Target, a plasmid stabilization protein from Planctomycetia (possibly a single domain of it): MKPTTLHEDAEAELCQALEYYAGQRPGLDGEFRREFEEALKRIRENPLTYAVEDDDGVRYCPLRRFPYTLVYVDLNDCVWVAAMAHQHRRPRYWAIRRPSV

Starting antibody Fv, with heavy chain (HC) and light chain (LC) variable domains: VH: DVQLQESGPSLVKPSQTLSLTCSVTGDSITFDFWSWIRKFPGNRLEYMGFVSSGGFALYNPSLKSRISITRDTSKNQYYLDLNSVTTEDTATYYCANWSFDYWGQGTLVTVSA VL: DIVLTQSPATLSVTPGNSVSLSCRASQSVSEYLHWYQQKSHESPRLLIKYANQLQSGIPSRFSGSGSGTDFTLSINSVETEDFGMYFCQQVNNSASTFGGGTKLEIK

Here is the predicted structure of the unmutated complex.
Amino acid sequence: MKPTTLHEDAEAELCQALEYYAGQRPGLDGEFRREFEEALKRIRENPLTYAVEDDDGVRYCPLRRFPYTLVYVDLNDCVWVAAMAHQHRRPRYWAIRRPSV
Amino acid sequence: DVQLQESGPSLVKPSQTLSLTCSVTGDSITFDFWSWIRKFPGNRLEYMGFVSSGGFALYNPSLKSRISITRDTSKNQYYLDLNSVTTEDTATYYCANWSFDYWGQGTLVTVSA
Amino acid sequence: DIVLTQSPATLSVTPGNSVSLSCRASQSVSEYLHWYQQKSHESPRLLIKYANQLQSGIPSRFSGSGSGTDFTLSINSVETEDFGMYFCQQVNNSASTFGGGTKLEIK
Repeated sequence: MKPTTLHEDAEAELCQALEYYAGQRPGLDGEFRREFEEALKRIRENPLTYAVEDDDGVRYCPLRRFPYTLVYVDLNDCVWVAAMAHQHRRPRYWAIRRPSV
Repeated sequence: DVQLQESGPSLVKPSQTLSLTCSVTGDSITFDFWSWIRKFPGNRLEYMGFVSSGGFALYNPSLKSRISITRDTSKNQYYLDLNSVTTEDTATYYCANWSFDYWGQGTLVTVSA
Repeated sequence: DIVLTQSPATLSVTPGNSVSLSCRASQSVSEYLHWYQQKSHESPRLLIKYANQLQSGIPSRFSGSGSGTDFTLSINSVETEDFGMYFCQQVNNSASTFGGGTKLEIK
């Protein structure tokens, strides 16, 4: 099972979401974190679970109860998460992001 | 075989900054997020916060005004700085990954005049 | 802050017998509770995540149950290596808190 890595802007988006939900209602940030961890586990265990939507190899793993999607690519040596994309952001705003490894 | 090891001073004076290092071996720190936890005399544990592999940090609100968690990917290390310590900051400090699967051995830091 | 109350503070058991350790939260934490073991001079060891998810490498005699405010760690057929401190941790929010611990000792 190969590792997962996040683009630094995806990490920022995750942290911003955690802070946002912590301010909304007690425990909501914990619920968000668990859904994120479960989504990461799904794409790490089977990176092909979600179909490629465009011709660039990008796949989309939506969270169940939160308006966020893990935008990821299945690379040879890792599962790379390009974005923690909120549904209200413009489509493909993350498209310039590249793995740094 | 991920292993974590804390290092730093065992004695710090009140009002100073407590600075600790966690050295990670067996894997790159870019593959996880990294936490600090402390255990006070009397067995009370406190979660302090974490830093992401890219350097973004979130902290326990009780510490937010005086804590900094940072990392250096080239050294495979991450760090705790706790400003303006008092004797109440005397504790055993642990590094751990974000999911708490890996822990260091802990290092006792005493804050005393 | 969410307060976790662990009981009993100390539990004496003869090896081979089974025990249950209690963790009670001051408000609901749903299933967002972890269990740790800490032996003398060792770091905490994660046993159970999210109330009932046994971690890899942890003996199957350990199990967790509960949700909301009442949680239980069960150890079937306690072995001599099981004695030490046990802590619960709520991970319902970023201000994560721990219980005060239960000491499991050999009778």

Residues are numbered sequentially along each chain, not by an antibody numbering scheme. Binder residues carry HC or LC, and all others belong to the target.

The site is largely helical. One stretch presents Glu8, Glu11, Ala12, Leu14, Cys15, Leu18 and Glu19 to the heavy chain, which also reaches Pro3 and Thr5. A second stretch, from Asp29 to Glu37, mostly faces the light chain, although HC Trp98 lies against its Arg33 and Phe36.

Every structure and every effect on binding described here comes from computation, not measurement. Each candidate is built from, and compared with, the working design, which is the best one so far.

## Candidate 1: isoleucine in CDR-H1

What does HC F33I do to the complex?

Prediction: The change is predicted to destabilize it. HC Phe33 rests against Glu11 and Leu14, whereas the smaller, branched isoleucine only grazes Leu14. Being hydrophobic is apparently not enough without the reach of the ring. The starting Fv remains the working design.

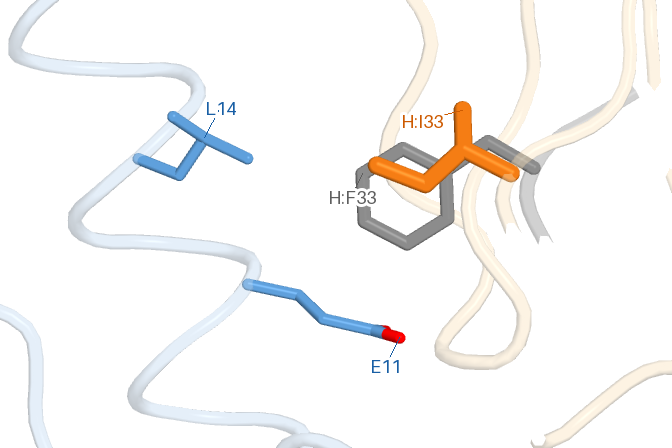
HC F33I beside target Glu11 and Leu14, with the old side chain in gray, the new one in orange and target residues in blue. Here and below, any dashes link polar atoms that lie close in one sampled model; the text follows the consensus of the predictions, so the two can differ.

## Candidate 2: tryptophan in CDR-H1

How does HC F33W compare?

Prediction: It ranks lower and is set aside. Tryptophan keeps the packing against Glu11 and Leu14 and adds a hydrogen bond to Glu11, so the contacts alone do not explain the drop. The larger ring may fit the space less comfortably.

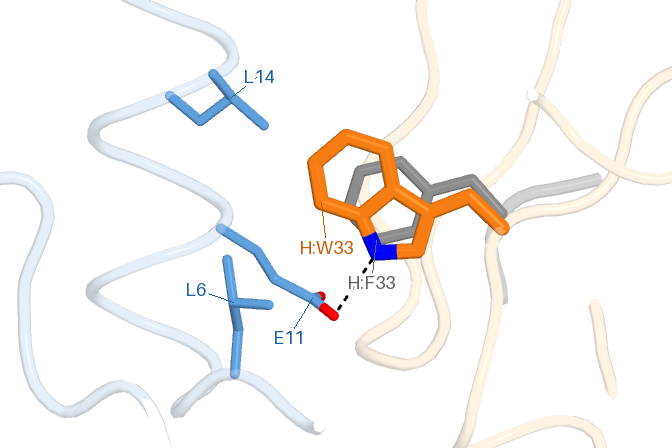
HC F33W with target Leu6, Glu11 and Leu14.

## Candidate 3: alanine in CDR-H2

What follows from HC G54A?

Prediction: This candidate is expected to be a stronger binder. HC Gly54 hydrogen-bonds to Glu11 through its backbone, and alanine keeps that bond while setting a methyl group against Glu8. Next door, HC Ser53 gains a backbone hydrogen bond to Glu11, though HC Phe56 loses its contact with Glu8.

Alanine allows fewer backbone conformations than glycine, so it may steady the loop around the Glu11 carboxylate. HC G54A enters the working design.

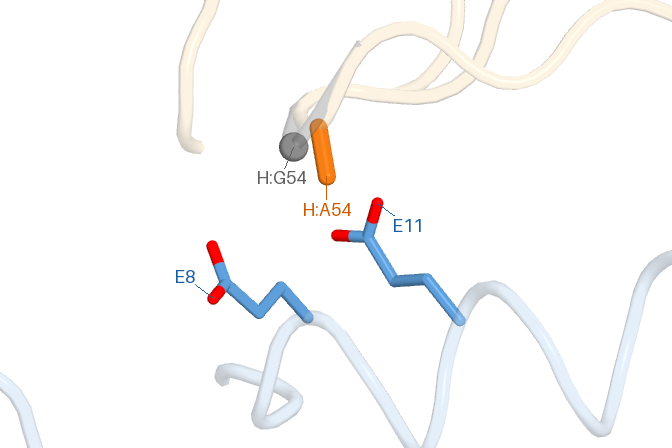
HC G54A with target Glu8 and Glu11.

## Candidate 4: CDR-H2 and CDR-L3

How does HC S53G + HC L58R + LC V91M fare?

Prediction: It ranks far lower. Glycine at HC 53 gives up both of the serine's hydrogen bonds to Glu11. Arginine at HC 58 forms a salt bridge with Asp29 and still meets Leu18, but loses the leucine's packing against Cys15 and Glu19. Methionine at LC 91 brushes Gly30, as valine does, and also Arg33.

The new salt bridge probably cannot repay these losses, though no single change can be blamed. None of the three is kept.

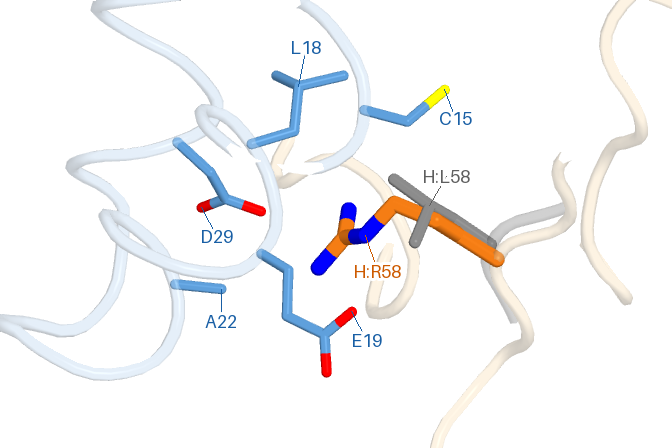
HC L58R with target Cys15, Leu18, Glu19, Ala22 and Asp29.

## Candidate 5: tyrosine in CDR-H1

What is the effect of HC F33Y?

Prediction: A weaker binder is expected, and HC Phe33 stays. Like tryptophan, tyrosine preserves the packing on Glu11 and Leu14 and adds a hydrogen bond to Glu11, with no overall benefit. Since CDR-H2 already supplies that glutamate with partners, another may be worth little. Taken together, the three substitutions suggest a space suited to the size and shape of phenylalanine.

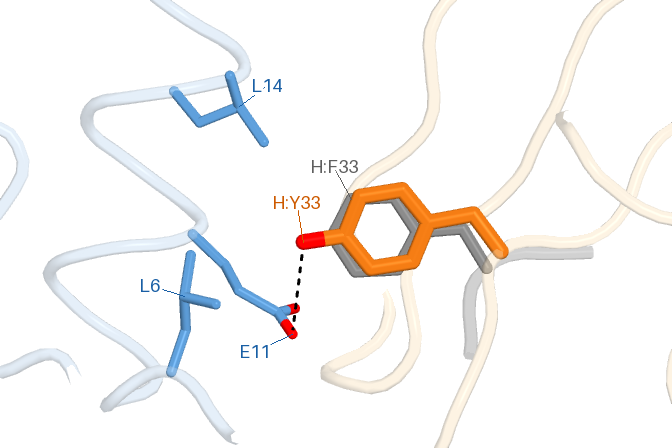
HC F33Y with target Leu6, Glu11 and Leu14.

## Candidate 6: aspartate in CDR-L1

Where does LC Y32D rank?

Prediction: It ranks higher and becomes the working design. LC Tyr32 lies against Glu31 and Arg34, and aspartate trades that packing for a salt bridge with Arg34, which already pairs with LC Glu31. Nearby, LC Lys49 in the framework gains a salt bridge with Glu37, and LC Tyr50 now packs against Glu37 too.

This charged face seems to reward complementary charge more than aromatic bulk. Removing the ring may also let the neighbors settle closer.

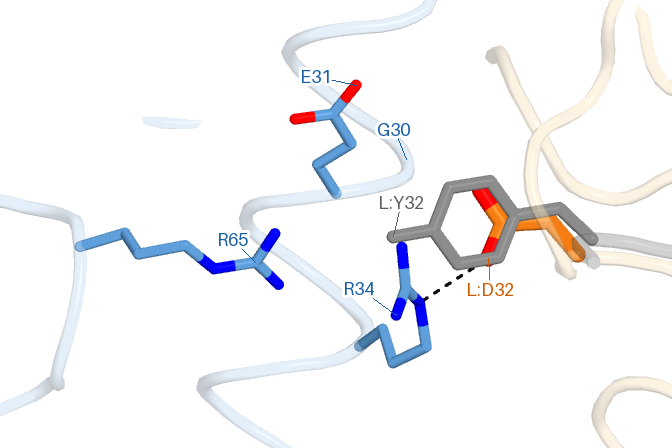
LC Y32D with target Gly30, Glu31, Arg34 and Arg65.

## Candidate 7: aspartate in CDR-H2

What happens with HC F56D?

Prediction: The change is predicted to destabilize the complex severely and is dropped. In the working design, HC Phe56 covers Glu11, Ala12 and Cys15. Aspartate still meets Ala12 and Cys15 but no longer packs on Glu11. It likely suffers both from losing the broad nonpolar ring and from bringing negative charge to a helix bearing Glu8, Glu11 and Glu19.

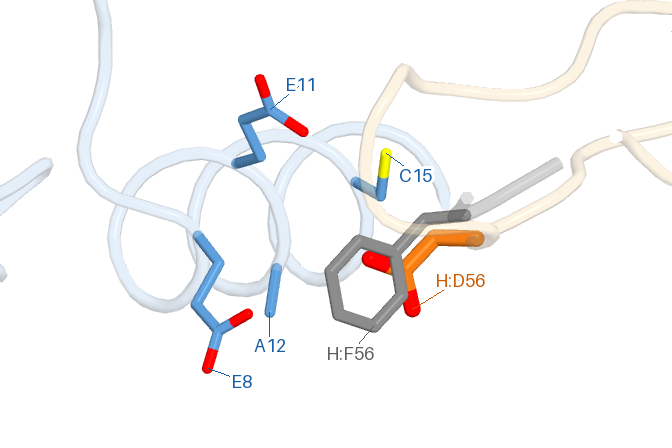
HC F56D with target Glu8, Glu11, Ala12 and Cys15.

## Candidate 8: CDR-H2, CDR-H3 and CDR-L3

What comes of HC L58I + HC S99G + LC S94A?

Prediction: Together they are predicted to stabilize the complex. Isoleucine at HC 58 covers Cys15, Leu18 and Glu19, just as leucine does. Glycine at HC 99, like serine, only skims Arg33. Alanine at LC 94 retains the hydrogen bond to Asp29, which uses the binder's backbone and needs no hydroxyl.

The contacts are unchanged and do not account for the gain. Subtle differences in fit or loop shape could contribute, but no one change can take the credit. All three are carried forward.

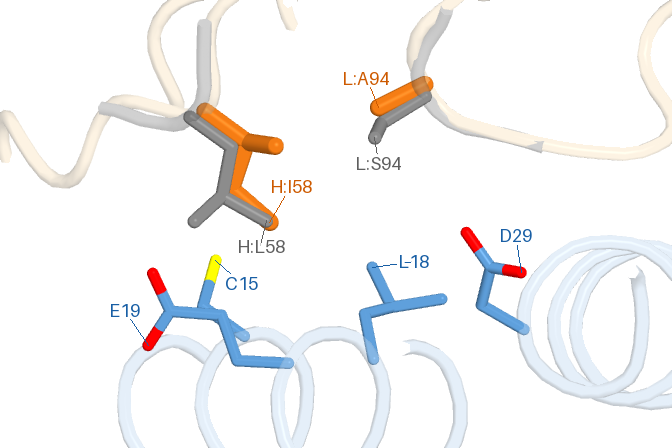
HC L58I and LC S94A with target Cys15, Leu18, Glu19 and Asp29.

## Candidate 9: CDR-H1 and CDR-H2

How does the complex respond to HC F31Y + HC F50Y + HC S52P?

Prediction: This candidate ranks far lower and is discarded. Its placement on the target is too uncertain for new contacts to be described. In the working design, HC Phe31 lies on Pro3 and Thr5, HC Phe50 meets Cys15, and HC Ser52 hydrogen-bonds to Glu11. Proline cannot donate that bond and could distort the loop, while the tyrosine hydroxyls might crowd the packing. These possibilities cannot be separated here.

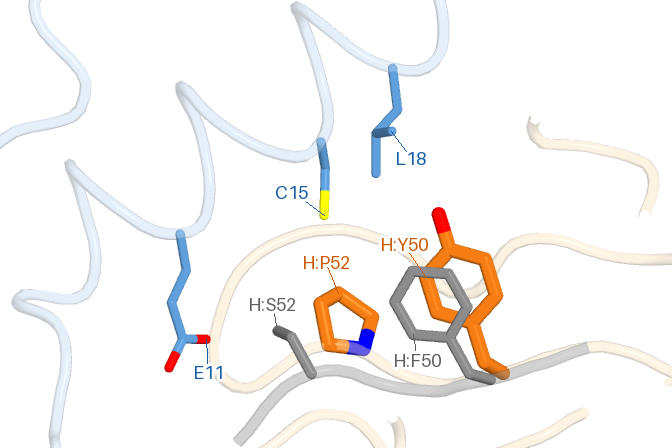
HC F50Y and HC S52P, with the variant laid onto the earlier design's pose, beside target Glu11, Cys15 and Leu18.

## Candidate 10: histidine in CDR-H2

What does HC S53H bring?

Prediction: It is expected to bind more weakly, so the serine remains. HC Ser53 holds Glu11 through both its side chain and its backbone. Histidine packs against Glu11 and hydrogen-bonds to it, but the backbone bond disappears. A small hydroxyl side chain seems best able to offer both bonds at once, which would also fit their loss with glycine in candidate 4.

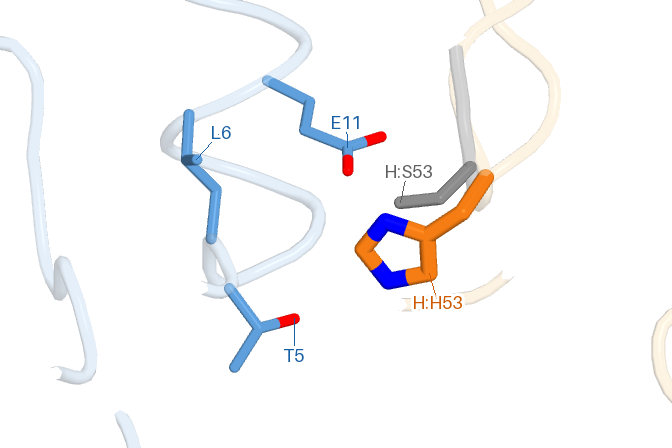
HC S53H with target Thr5, Leu6 and Glu11.

## Candidate 11: CDR-H1, CDR-H2 and CDR-L1

What is the result of HC F33Y + HC G55K + LC D32Y?

Prediction: A much weaker binder is expected, and the model finds no reliable binding arrangement. HC F33Y ranks lower by itself in candidate 5, and LC D32Y undoes candidate 6 by removing the aspartate that pairs with Arg34. HC Gly55 has only a glancing contact with Glu11, but lysine there might strain the loop. How much each contributes is unknown, and the working design stands.

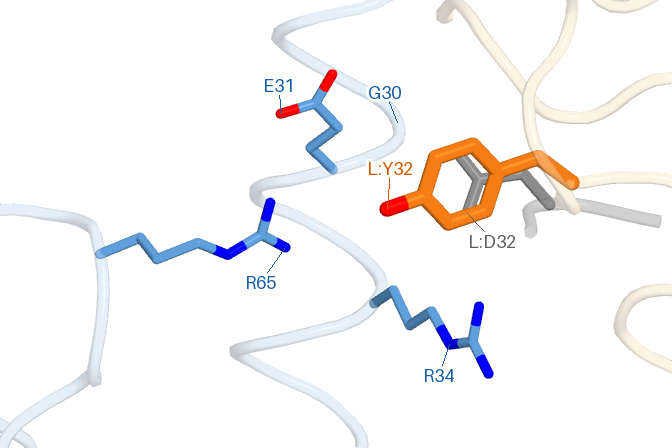
LC D32Y with target Gly30, Glu31, Arg34 and Arg65.

## Candidate 12: CDR-H1, CDR-H2 and CDR-L2

Where does HC F31L + HC A54L + LC Q53K land?

Prediction: It ranks far below the working design and is not kept. Leucine at HC 31 leaves Pro3 and only brushes Thr5. Leucine at HC 54 keeps the Glu8 contact and the backbone bond to Glu11, and adds packing on Glu11. Lysine at LC 53 has no lasting contact, where glutamine grazes Glu38.

Elsewhere, HC Phe50 and HC Ile58 come away from Cys15, and HC Phe56 from Glu11. HC Trp98 picks up Leu18, while LC Glu31 ends up near the like-charged Glu38. The pattern suggests that the whole Fv shifts, perhaps pushed by the bulk at HC 54, although that change is not tested alone.

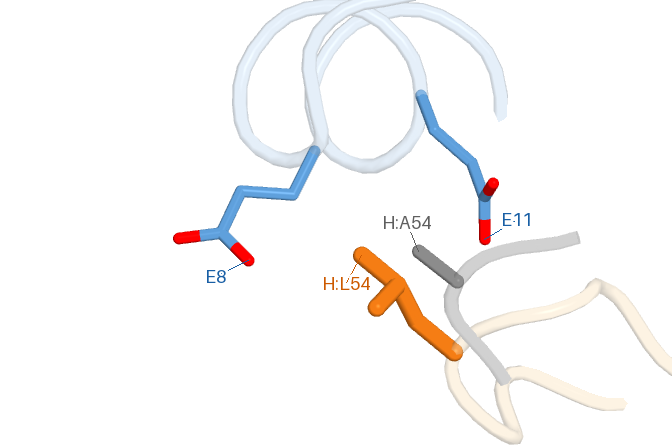
HC A54L with target Glu8 and Glu11.

## Candidate 13: lysine in CDR-H2

What does HC F56K do?

Prediction: It is predicted to destabilize the complex, and HC Phe56 is retained. Of the ring's contacts with Glu11, Ala12 and Cys15, lysine keeps only Cys15, and HC Phe50 loses its own contact with that cysteine. No salt bridge forms despite the nearby glutamates. The penalty is milder than with aspartate, as the helix's negative charge would suggest, but neither charge appears to replace a flat nonpolar surface.

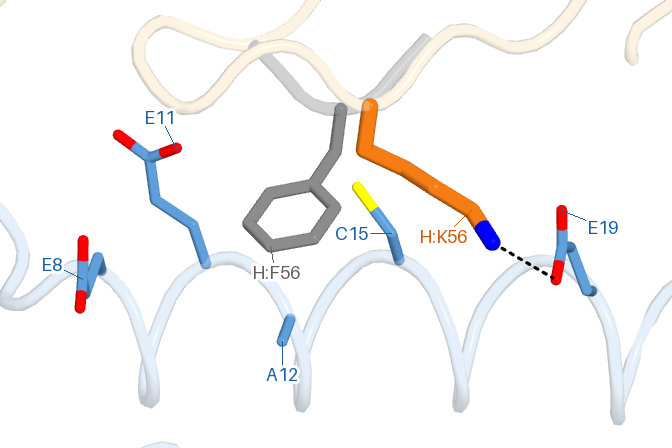
HC F56K with target Glu8, Glu11, Ala12, Cys15 and Glu19.

## Candidate 14: proline in CDR-H1

How does HC F31P rank?

Prediction: It ranks lower and is left behind. Proline meets Phe36 but abandons Pro3 and Thr5, which HC Phe31 covers. The new contact apparently does not make up for the old ones, and proline may also reshape the loop. Leucine in candidate 12 likewise loses most of this packing, suggesting that the aromatic ring is useful here.

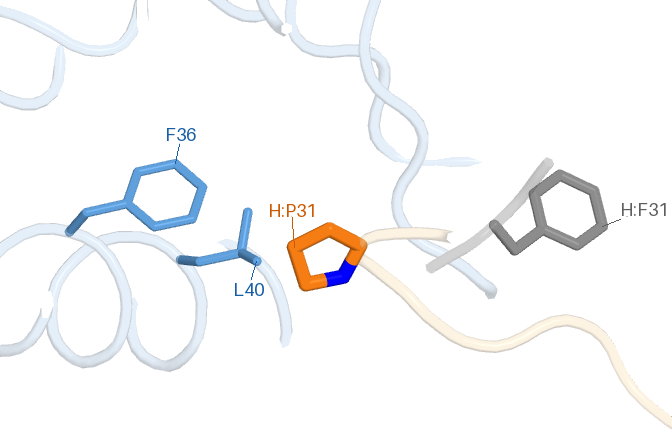
HC F31P, with the old binder laid onto the new pose, beside target Phe36 and Leu40.

## Candidate 15: phenylalanine in CDR-L3

What is the outcome of LC N93F?

Prediction: The expected result is a weaker binder, so the change is not adopted. LC Asn93 hardly reaches Asp29, whereas phenylalanine packs against Leu18, Glu19 and Asp29 and makes a backbone hydrogen bond to Asp29. HC Trp98 also gains Leu18, but HC Phe56 loses Cys15. The added contacts do not explain the lower rank. Possibly the new ring nudges the heavy chain out of a better fit.

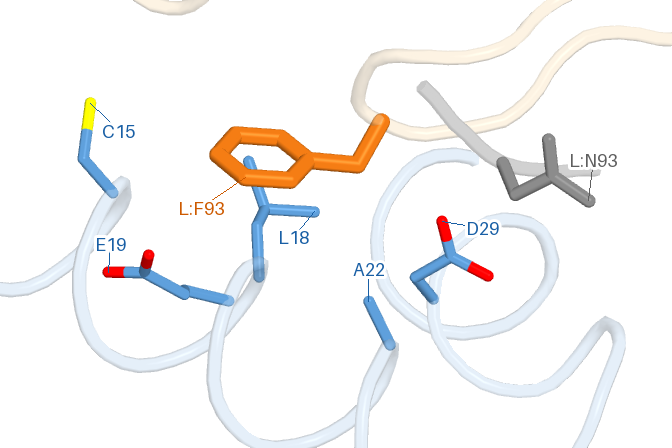
LC N93F, with the old binder laid onto the new pose, beside target Cys15, Leu18, Glu19, Ala22 and Asp29.

## What the target wants

The best design overall is candidate 8, carrying HC G54A + HC L58I + HC S99G + LC Y32D + LC S94A. It ranks far higher than the starting Fv, and its interface is modelled with confidence.

Final sequence: VH: DVQLQESGPSLVKPSQTLSLTCSVTGDSITFDFWSWIRKFPGNRLEYMGFVSSAGFAIYNPSLKSRISITRDTSKNQYYLDLNSVTTEDTATYYCANWGFDYWGQGTLVTVSA VL: DIVLTQSPATLSVTPGNSVSLSCRASQSVSEDLHWYQQKSHESPRLLIKYANQLQSGIPSRFSGSGSGTDFTLSINSVETEDFGMYFCQQVNNAASTFGGGTKLEIK

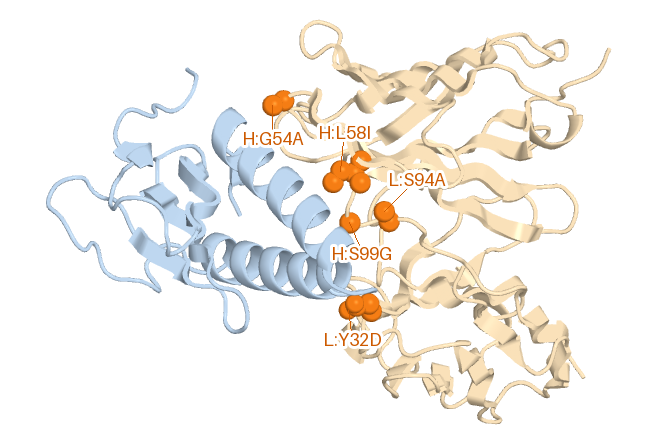
The whole final complex, with the target in pale blue, the binder in pale orange and side chains that differ from the start as orange spheres.

On the heavy chain, the predictions favor small residues around Glu11, with HC Ser52, HC Ser53 and HC Ala54 supplying side-chain and backbone hydrogen bonds. Around these they favor nonpolar packing: HC Phe31 on Pro3 and Thr5, HC Phe33 on Glu11 and Leu14, HC Phe56 on Glu11, Ala12 and Cys15, and a branched aliphatic residue at HC 58 on Cys15, Leu18 and Glu19. HC Phe50 on Cys15 and HC Trp98 on Arg33 and Phe36 complete this surface, though neither is varied alone.

On the light chain, they favor complementary charge, with LC Glu31 and LC Asp32 facing Arg34, and LC Lys49 joining LC Tyr50 at Glu37. LC Ser30 adds a hydrogen bond to Arg34, LC Asn92 bonds to the backbone of Gly27 and Gly30, and the backbone of LC Ala94 holds Asp29.

The predictions argue against either charge at HC 56, isoleucine, tyrosine or tryptophan at HC 33, proline at HC 31, histidine at HC 53 and phenylalanine at LC 93. Bulk at HC 54, proline at HC 52 and arginine at HC 58 are also suspect, but appear only in combinations. An extra contact is no guarantee of a higher rank, and the favored design preserves both the bonds to Glu11 and the packing around Cys15.